User: What surface does this nanobody cover on its target, a putative thioredoxin from Desulfovibrionaceae?

Target: MSAIRDITTEAGMAHFEGLSDAIVFFHKNLCPHCKNMEKVLDKFGARAPQVAISSVDSEARPELMKELGFERVPTLVFIRDGKVAKVFSGIMNPRELQALYASI

Starting nanobody: EVKLVESGGGLVQPGGSLRLSCAASGFTFSNAAMGWYRQTPGKQRDLVADIFRSGSTIYGDSVKGRFTISRDNTKNTVYLQMNSLKPEDTAVYYCAALLTSPRITLYWGQGTQVTVSS

Backbone model:
């Protein structure tokens, strides 16, 4: 099954502590770009199993997105060394994702 | 230096009520989202409640309807009113602060024990 863990019911403002290397994927229903990014994340996760990949339903947690400073999905929140290192909204292919991850 | 100090924990009977307080210093309180999280031994911290800068709140499913988070920006304090307490609410309760400038940073208090038992 997918390496992407749905954490919607667990996700509060403090979920990010303890994640040393992670990507949190914000998505919504009826979102073709989100489905595209889910496939990209699956391929990335297969090549980088040390990176924890989680998902959050943005419609269930709109206040968290506002507090983190973004309103659009798909959005990836990148965590390095227990801190948010980057927020990226949009789509990319697996090669671009790997390059972005390595650069942060 | 950011400092969060929880108080108000203790022993309470099932069905009882308790109010936790978290005094904050070392940052501009009105610019932070605040929250309460709880932890039992061997488990990760669970969301109890968050209160954002706008005053909007979210609650963990197991406490919805029983617990109320509030904040007083004039006293730099966040509160958790806990009603209808159950034994499964027994945990160490932590105050948390999220600041978003210059980077997203989380801060935690030392925790206060809540024990619900007859």
């Amino acid at each position: 099954m997918s390496a992407i863990r749905d954490i919607t019911t667990e996700a509060g403002m403090a979920h990010f502590e303890g994640l040393s290397d992670a990507i949190v994927f914000f998505h919504k229903n009826l979102c073709p770009h989100c489905k595209n990014m889910e496939k990209v994340l699956d391929k990335f996760g297969a090549r980088a199993p040390q990176v924890a990949i989680s998902s959050v339903d943005s419609e269930a947690r709109p206040e968290l997105m506002k507090e983190l400073g973004f309103e659009r999905v798909p959005t990836l929140v990148f965590i390095r060394d227990g801190k948010v290192a980057k927020v990226f909204s949009g789509i990319m292919n697996p090669r671009e994702l790997q390059a972005l991850y390595a650069s942060i | 230096e950011v400092k969060l100090v929880e108080s108000g924990g203790g022993l309470v009977q099932p069905g009882g009520s308790l109010r936790l307080s978290c005094a904050a210093s070392g940052f501009t309180f009105s610019n932070a989202a605040m929250g309460w999280y709880r932890q039992t031994p061997g488990k990760q911290r669970d969301l109890v409640a968050d209160i954002f800068r706008s005053g909007s709140t979210i609650y963990g499913d197991s406490v919805k309807g029983r617990f109320t988070i509030s904040r007083d920006n004039t006293k730099n304090t966040v509160y958790l009113q806990m009603n209808s307490l159950k034994p499964e609410d027994t945990a160490v309760y932590y105050c948390a602060a999220l600041l978003t400038s210059p980077r997203i940073t989380l801060y935690w208090g030392q925790g206060t024990q809540v024990t619900v038992s007859s």

Advisor: It covers a loop near the target's N-terminus, including M13, A14 and E17, and a neighbouring helix carrying E63, L64, E67 and L68. Binder Y37 and D50 hydrogen-bond to the loop's backbone, while binder F52 and R53 meet the helix. Numbering is sequential along each chain and follows no antibody scheme. All structures and binding outcomes here are computed, not measured.

User: Each candidate is built on the best design so far, the incumbent, and compared with it. Binder I104, in CDR3, rests against target L68 and V84. What happens to binding with I104->F?

Advisor: It is predicted to go down. The candidate has no reliable pose, so contacts cannot explain why the ring is unfavourable in this design.

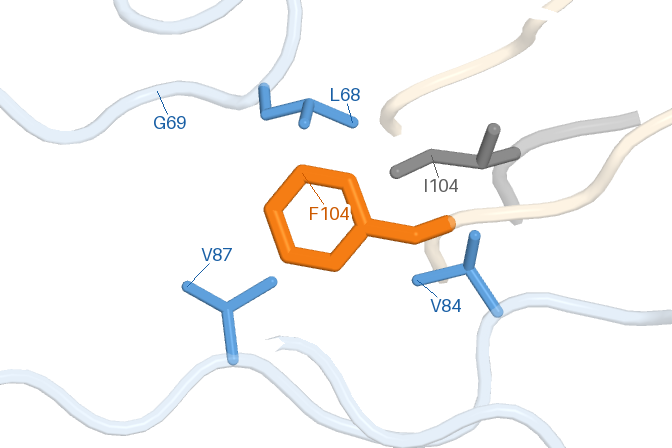
I104->F near target L68 and V84, with the old side chain gray, the new one orange and target residues blue. In every panel, a dashed line is a polar contact in that particular model; some don't hold up in repeat predictions, and the text doesn't count them.

User: Binder F52, in CDR2, lies against target E63, L64 and E67. Would F52->I disrupt binding?

Advisor: Yes, predicted binding is badly disrupted, and no clear placement emerges. A branched side chain may cover this helix less well than the flat phenyl ring.

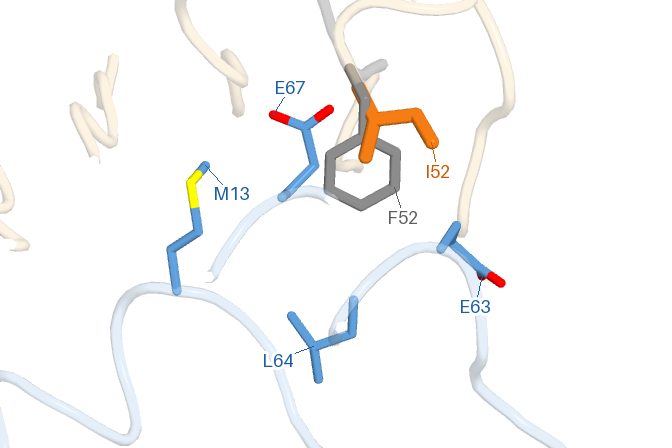
F52->I beside target E63, L64 and E67.

User: Binder A33, in CDR1, touches target E67. Does the A33->R candidate retain less affinity than the incumbent?

Advisor: Yes, far less is predicted, and its pose is uncertain. Arginine could in principle pair with the glutamate, but it probably lacks room here.

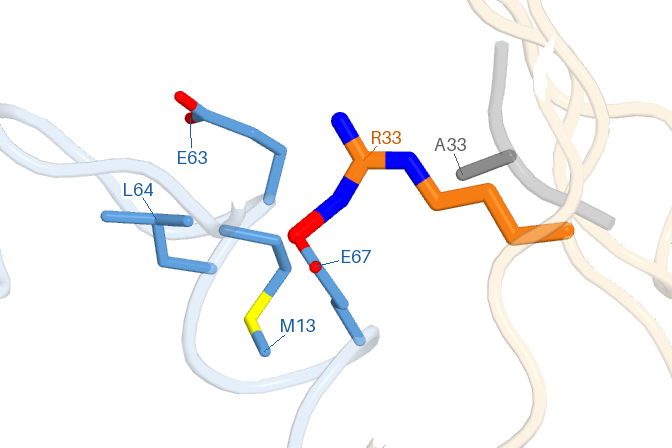
A33->R with target M13, E63, L64 and E67.

User: Binder R53, in CDR2, forms a salt bridge with target E67. Is binding better after R53->H, or not?

Advisor: It is predicted to be worse, with no dependable pose. Histidine is shorter and mostly uncharged, so it probably cannot replace that ion pair.

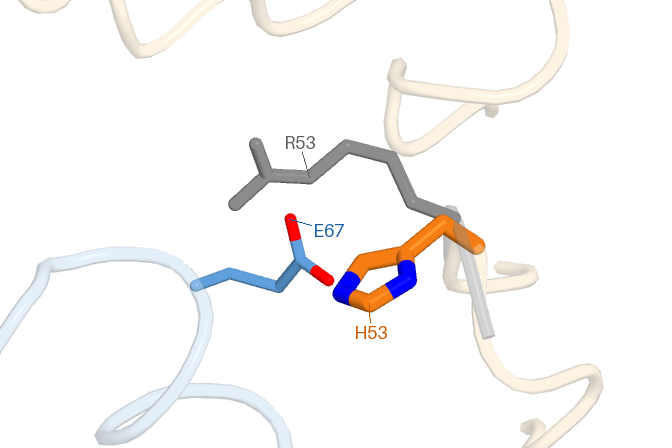
R53->H next to target E67.

User: Binder G35, in CDR1, only grazes target M13. Is the G35->I candidate a poorer binder than the incumbent?

Advisor: Yes, a much poorer one in the prediction, with no settled placement. The space beside glycine may be needed to seat the target loop.

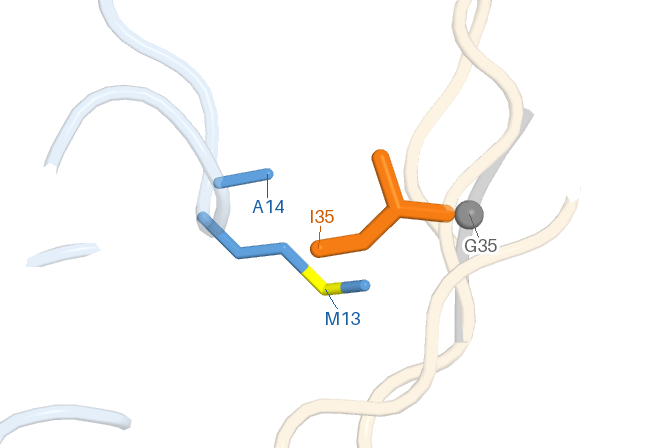
G35->I laid onto the incumbent's pose, near target M13 and A14.

User: What happens to binding with G35->A, which adds only a methyl group at that spot by target M13?

Advisor: It is expected to fall sharply, and the pose is again unresolved. This suggests that even a small side chain disturbs the fit.

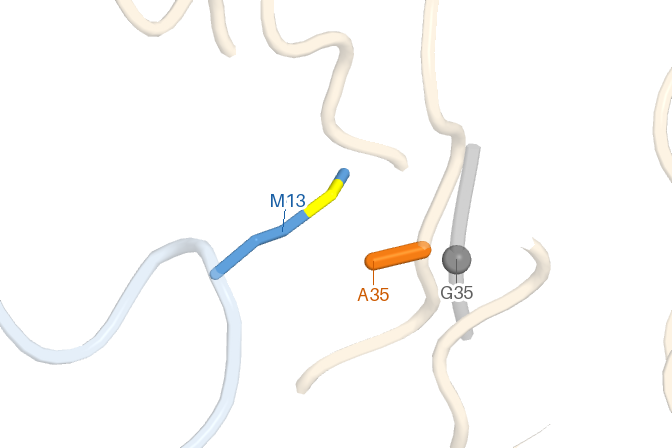
G35->A beside target M13.

User: Binder F52 meets the target helix, and binder I104 meets target L68 and V84. Would F52->W together with I104->V disrupt binding?

Advisor: Yes, severely, according to the prediction, and there is no trustworthy pose to inspect. Tryptophan might crowd the helix or valine might fall short of its partners, but their effects cannot be separated.

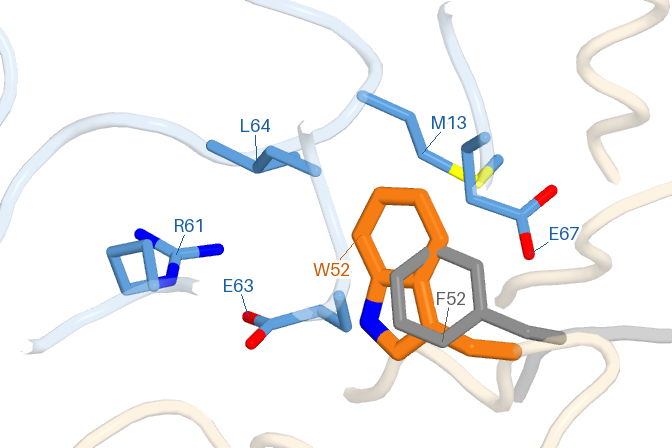
F52->W among target M13, R61, E63, L64 and E67.

User: Binder I58, in CDR2, just brushes target A11, G12, R61 and E63. Does the I58->W candidate retain less affinity than the incumbent?

Advisor: No, it is predicted to hold far more, and it becomes the incumbent. W58 lies against target T9 and R61 and hydrogen-bonds to the T9 backbone. Elsewhere, binder L98 gains contact with target E67, and binder T100 with target L68. The indole probably fills a loosely covered area, offering both a broad face and an NH donor.

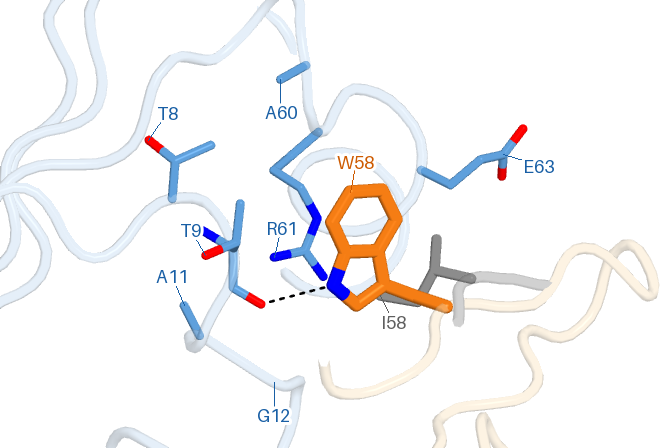
I58->W with target T9, A11, G12, R61 and E63.

User: In CDR3, binder R103 has no stable target contact, while L106 touches target A14 and E17. Is binding better after R103->P with L106->F, or not?

Advisor: Better, the prediction says, so both mutations join W58 in the incumbent. F106 keeps the old contacts and adds target M13 and F16, while P103 has no lasting partner. Binder I104 trades target L68 and V84 for F70. The ring may cover the target loop more fully and proline may stiffen CDR3, but neither mutation can take sole credit.

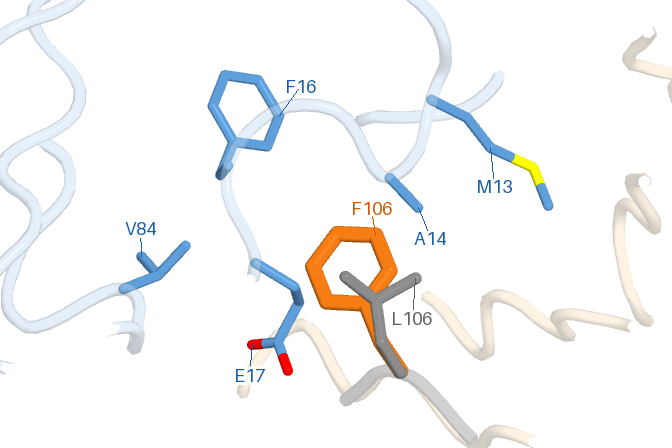
L106->F near target M13, A14, F16 and E17.

User: Back at binder R53, the partner of target E67, is the R53->D candidate a poorer binder?

Advisor: Yes, it is modelled as far poorer, without a convincing pose. Aspartate would put a negative charge by the glutamate. Together with the histidine result, this suggests a need for a long, positive side chain.

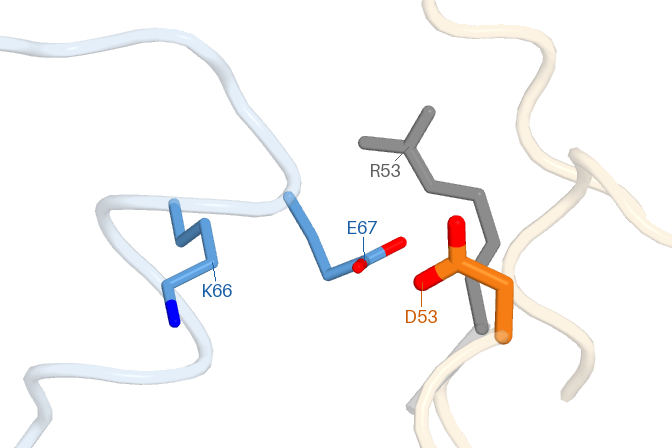
R53->D laid onto the incumbent's pose, beside target K66 and E67.

User: Binder W58 engages target T9 and R61, and binder F106 covers target M13, A14, F16 and E17. What happens to binding with W58->I plus F106->V?

Advisor: It is predicted to drop steeply. I58 touches only target R61, and V106 only target A14 and E17. Binder D50 picks up target G12, but binder L98 and I104 lose target E67 and F70, respectively. Reduced coverage is the likely cause, though each mutation's share is unknown.

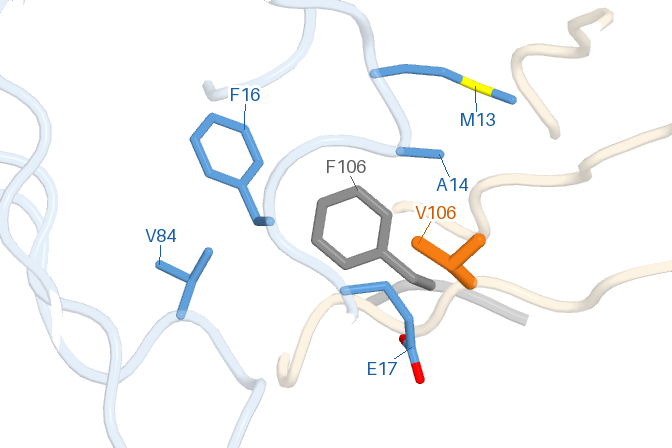
F106->V with target M13, A14, F16 and E17.

User: Would W58->S alone, replacing the ring against target T9 and R61, disrupt binding?

Advisor: Yes, a large loss is predicted. Serine merely skims target R61. It can form hydrogen bonds, but seems too short to reach the target T9 backbone or cover this patch.

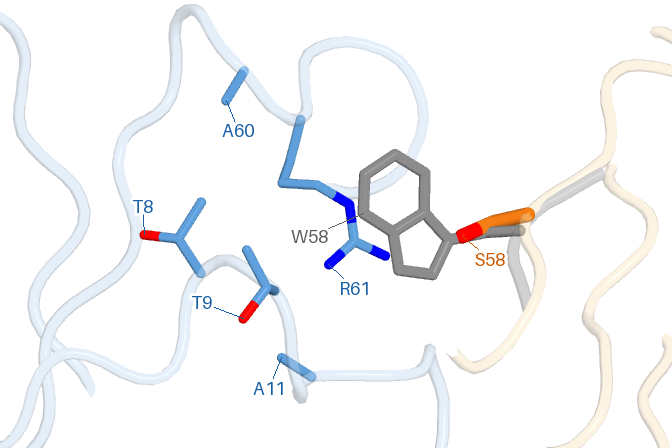
W58->S near target T9 and R61.

User: In the incumbent, binder A33 sits against target M13 and E67. Does the A33->L candidate retain less affinity?

Advisor: Yes, its computed affinity is much lower, and its placement is unclear. Hydrophobic leucine fares poorly just as charged arginine does, which points to size as the problem.

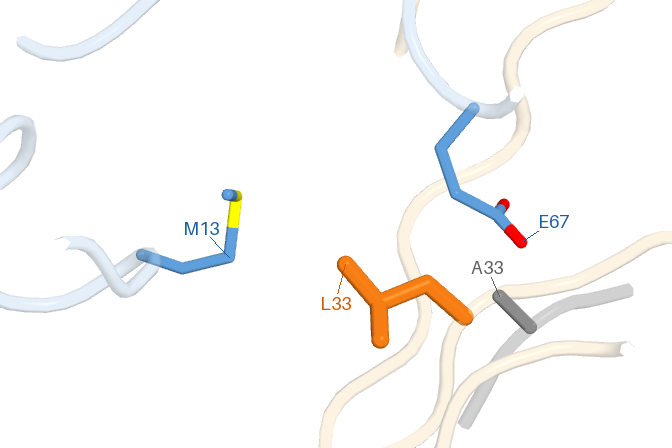
A33->L beside target M13 and E67.

User: Binder D50, in CDR2, touches target M13 and hydrogen-bonds to its backbone. Is binding better after D50->E, or not?

Advisor: It is predicted to be far worse. E50 keeps that bond, touches target G12 and adds a salt bridge to target R61. However, binder W58 loses its bond to target T9, binder L98 leaves target E67, and binder I104 moves from target F70 back to L68 and V84. The extra length may shift the interface at a cost that the new salt bridge cannot repay.

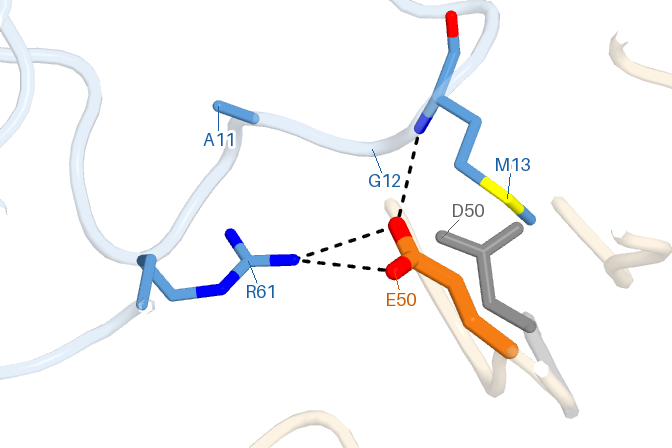
D50->E with target G12, M13 and R61.

User: Binder G35 scarcely meets target M13, while binder L98, in CDR3, contacts target M13 and E67. Is a candidate with G35->E and L98->W a poorer binder?

Advisor: Yes, it is expected to be far poorer. E35 touches target G12 and hydrogen-bonds to the M13 and A14 backbone, while W98 meets target M13, L64, E67 and L68. Binder D50 gains a salt bridge to target R61, but binder A33 loses target E67, and binder Y37 swaps its backbone bond to target M13 for one to H15. The new contacts may displace a better arrangement, though neither mutation can be blamed alone.

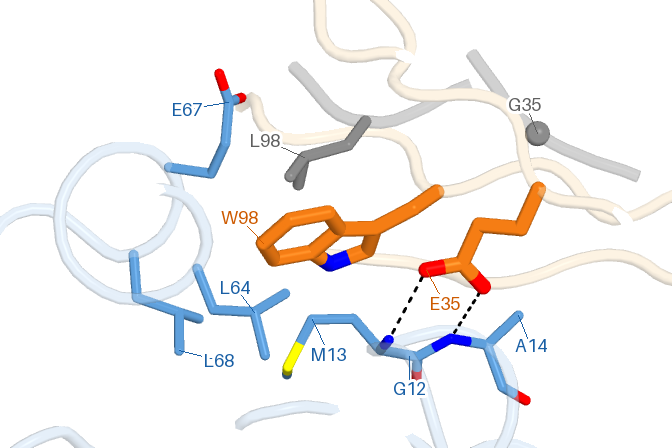
G35->E and L98->W among target M13, A14, L64, E67 and L68.

User: Returning to binder W58, against target T9 and R61, what happens to binding with W58->L?

Advisor: Modelled binding goes down a long way. Leucine keeps target R61 but loses T9, and binder Y37, I104 and F106 lose target G12, F70 and F16, respectively. As with isoleucine, hydrophobicity alone seems unable to replace the indole's reach and hydrogen bond.

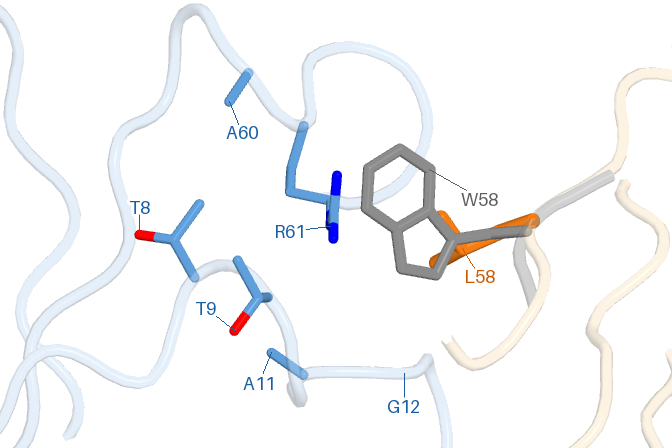
W58->L near target T9, G12 and R61.

User: Binder F52 now rests on target E63 and E67. Would F52->P disrupt binding?

Advisor: Yes, heavy disruption is predicted, with no well-defined pose. Proline removes the aromatic face and may also distort the CDR2 backbone.

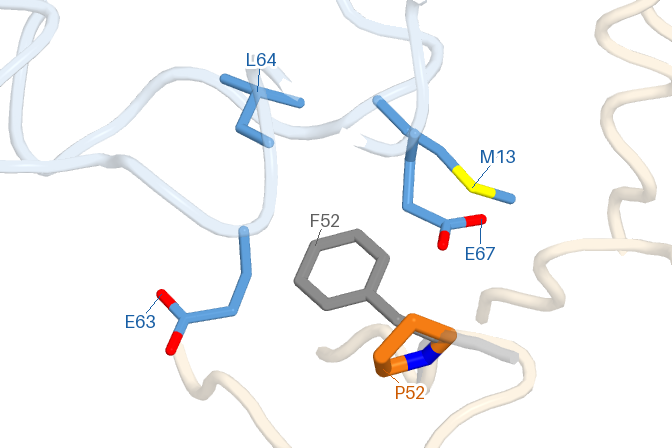
F52->P laid onto the incumbent's pose, by target E63, L64 and E67.

User: Binder I104 now touches target F70. Does I104->F, made on this incumbent, leave less affinity?

Advisor: No, the candidate is predicted to hold more and becomes the incumbent. F104 spans target L68, F70 and V84. Binder D61 gains a hydrogen bond to target T9, while binder L98 loses target E67 and binder F106 loses target F16. The same mutation is unfavourable in the starting design, so the intervening changes probably position the ring to fit this hydrophobic patch.

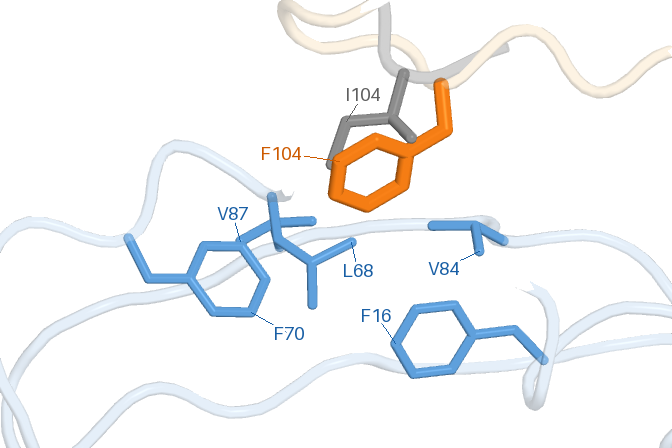
I104->F with target F16, L68, F70 and V84.

User: Binder A33 still touches target M13 and E67. Is the A33->Q candidate a poorer binder?

Advisor: Yes, far poorer by prediction, and it finds no reliable placement. Polar glutamine probably meets the same shortage of space as leucine and arginine.

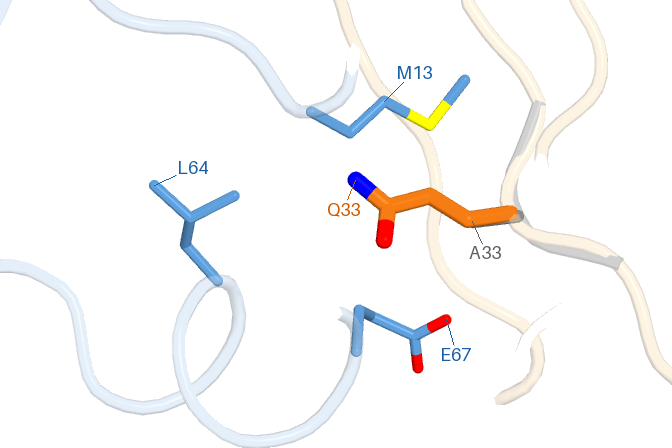
A33->Q laid onto the incumbent's pose, near target M13, L64 and E67.

User: Which design comes out best overall?

Advisor: The one carrying I58->W, R103->P, I104->F and L106->F. It is predicted to bind far better than the start, with a confidently modelled interface.

Final nanobody: EVKLVESGGGLVQPGGSLRLSCAASGFTFSNAAMGWYRQTPGKQRDLVADIFRSGSTWYGDSVKGRFTISRDNTKNTVYLQMNSLKPEDTAVYYCAALLTSPPFTFYWGQGTQVTVSS

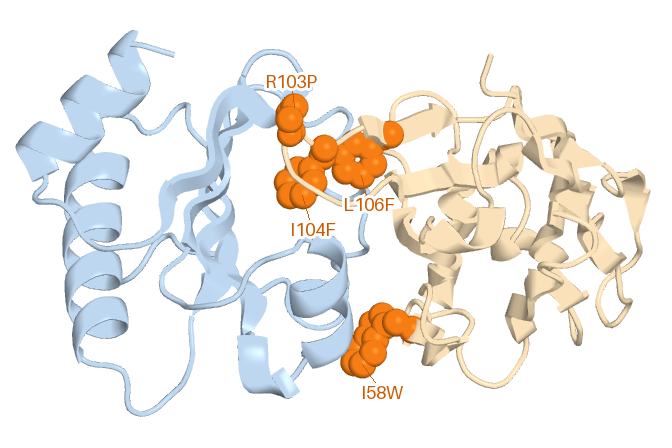
The whole final complex, with the target pale blue, the binder pale orange and side chains that differ from the start as orange spheres.

User: What does this target want from a binder?

Advisor: The predictions favor aromatic side chains where there is room for them. The clearest case is tryptophan at binder position 58, lying against target R61 and bonding to the target T9 backbone. Phenylalanine suits binder position 52 on the helix, and position 104 on target L68, F70 and V84, though the latter helps only in the design that already has W58, P103 and F106. Binder F106 covers target M13, A14 and E17, but its contribution is never isolated.

They also favor keeping the polar anchors: positive binder R53 against target E67, and short, acidic binder D50 at the target M13 backbone. Binder framework residues Y37 and W108 hydrogen-bond to the target loop too, although no candidate tests them.

The changes to avoid are enlarging binder A33 or G35, removing or reversing the charge at 53, lengthening D50, and giving up the rings at 52 or 58. Added contacts seem to help predicted binding only when they leave the existing hydrogen bonds to the target loop in place.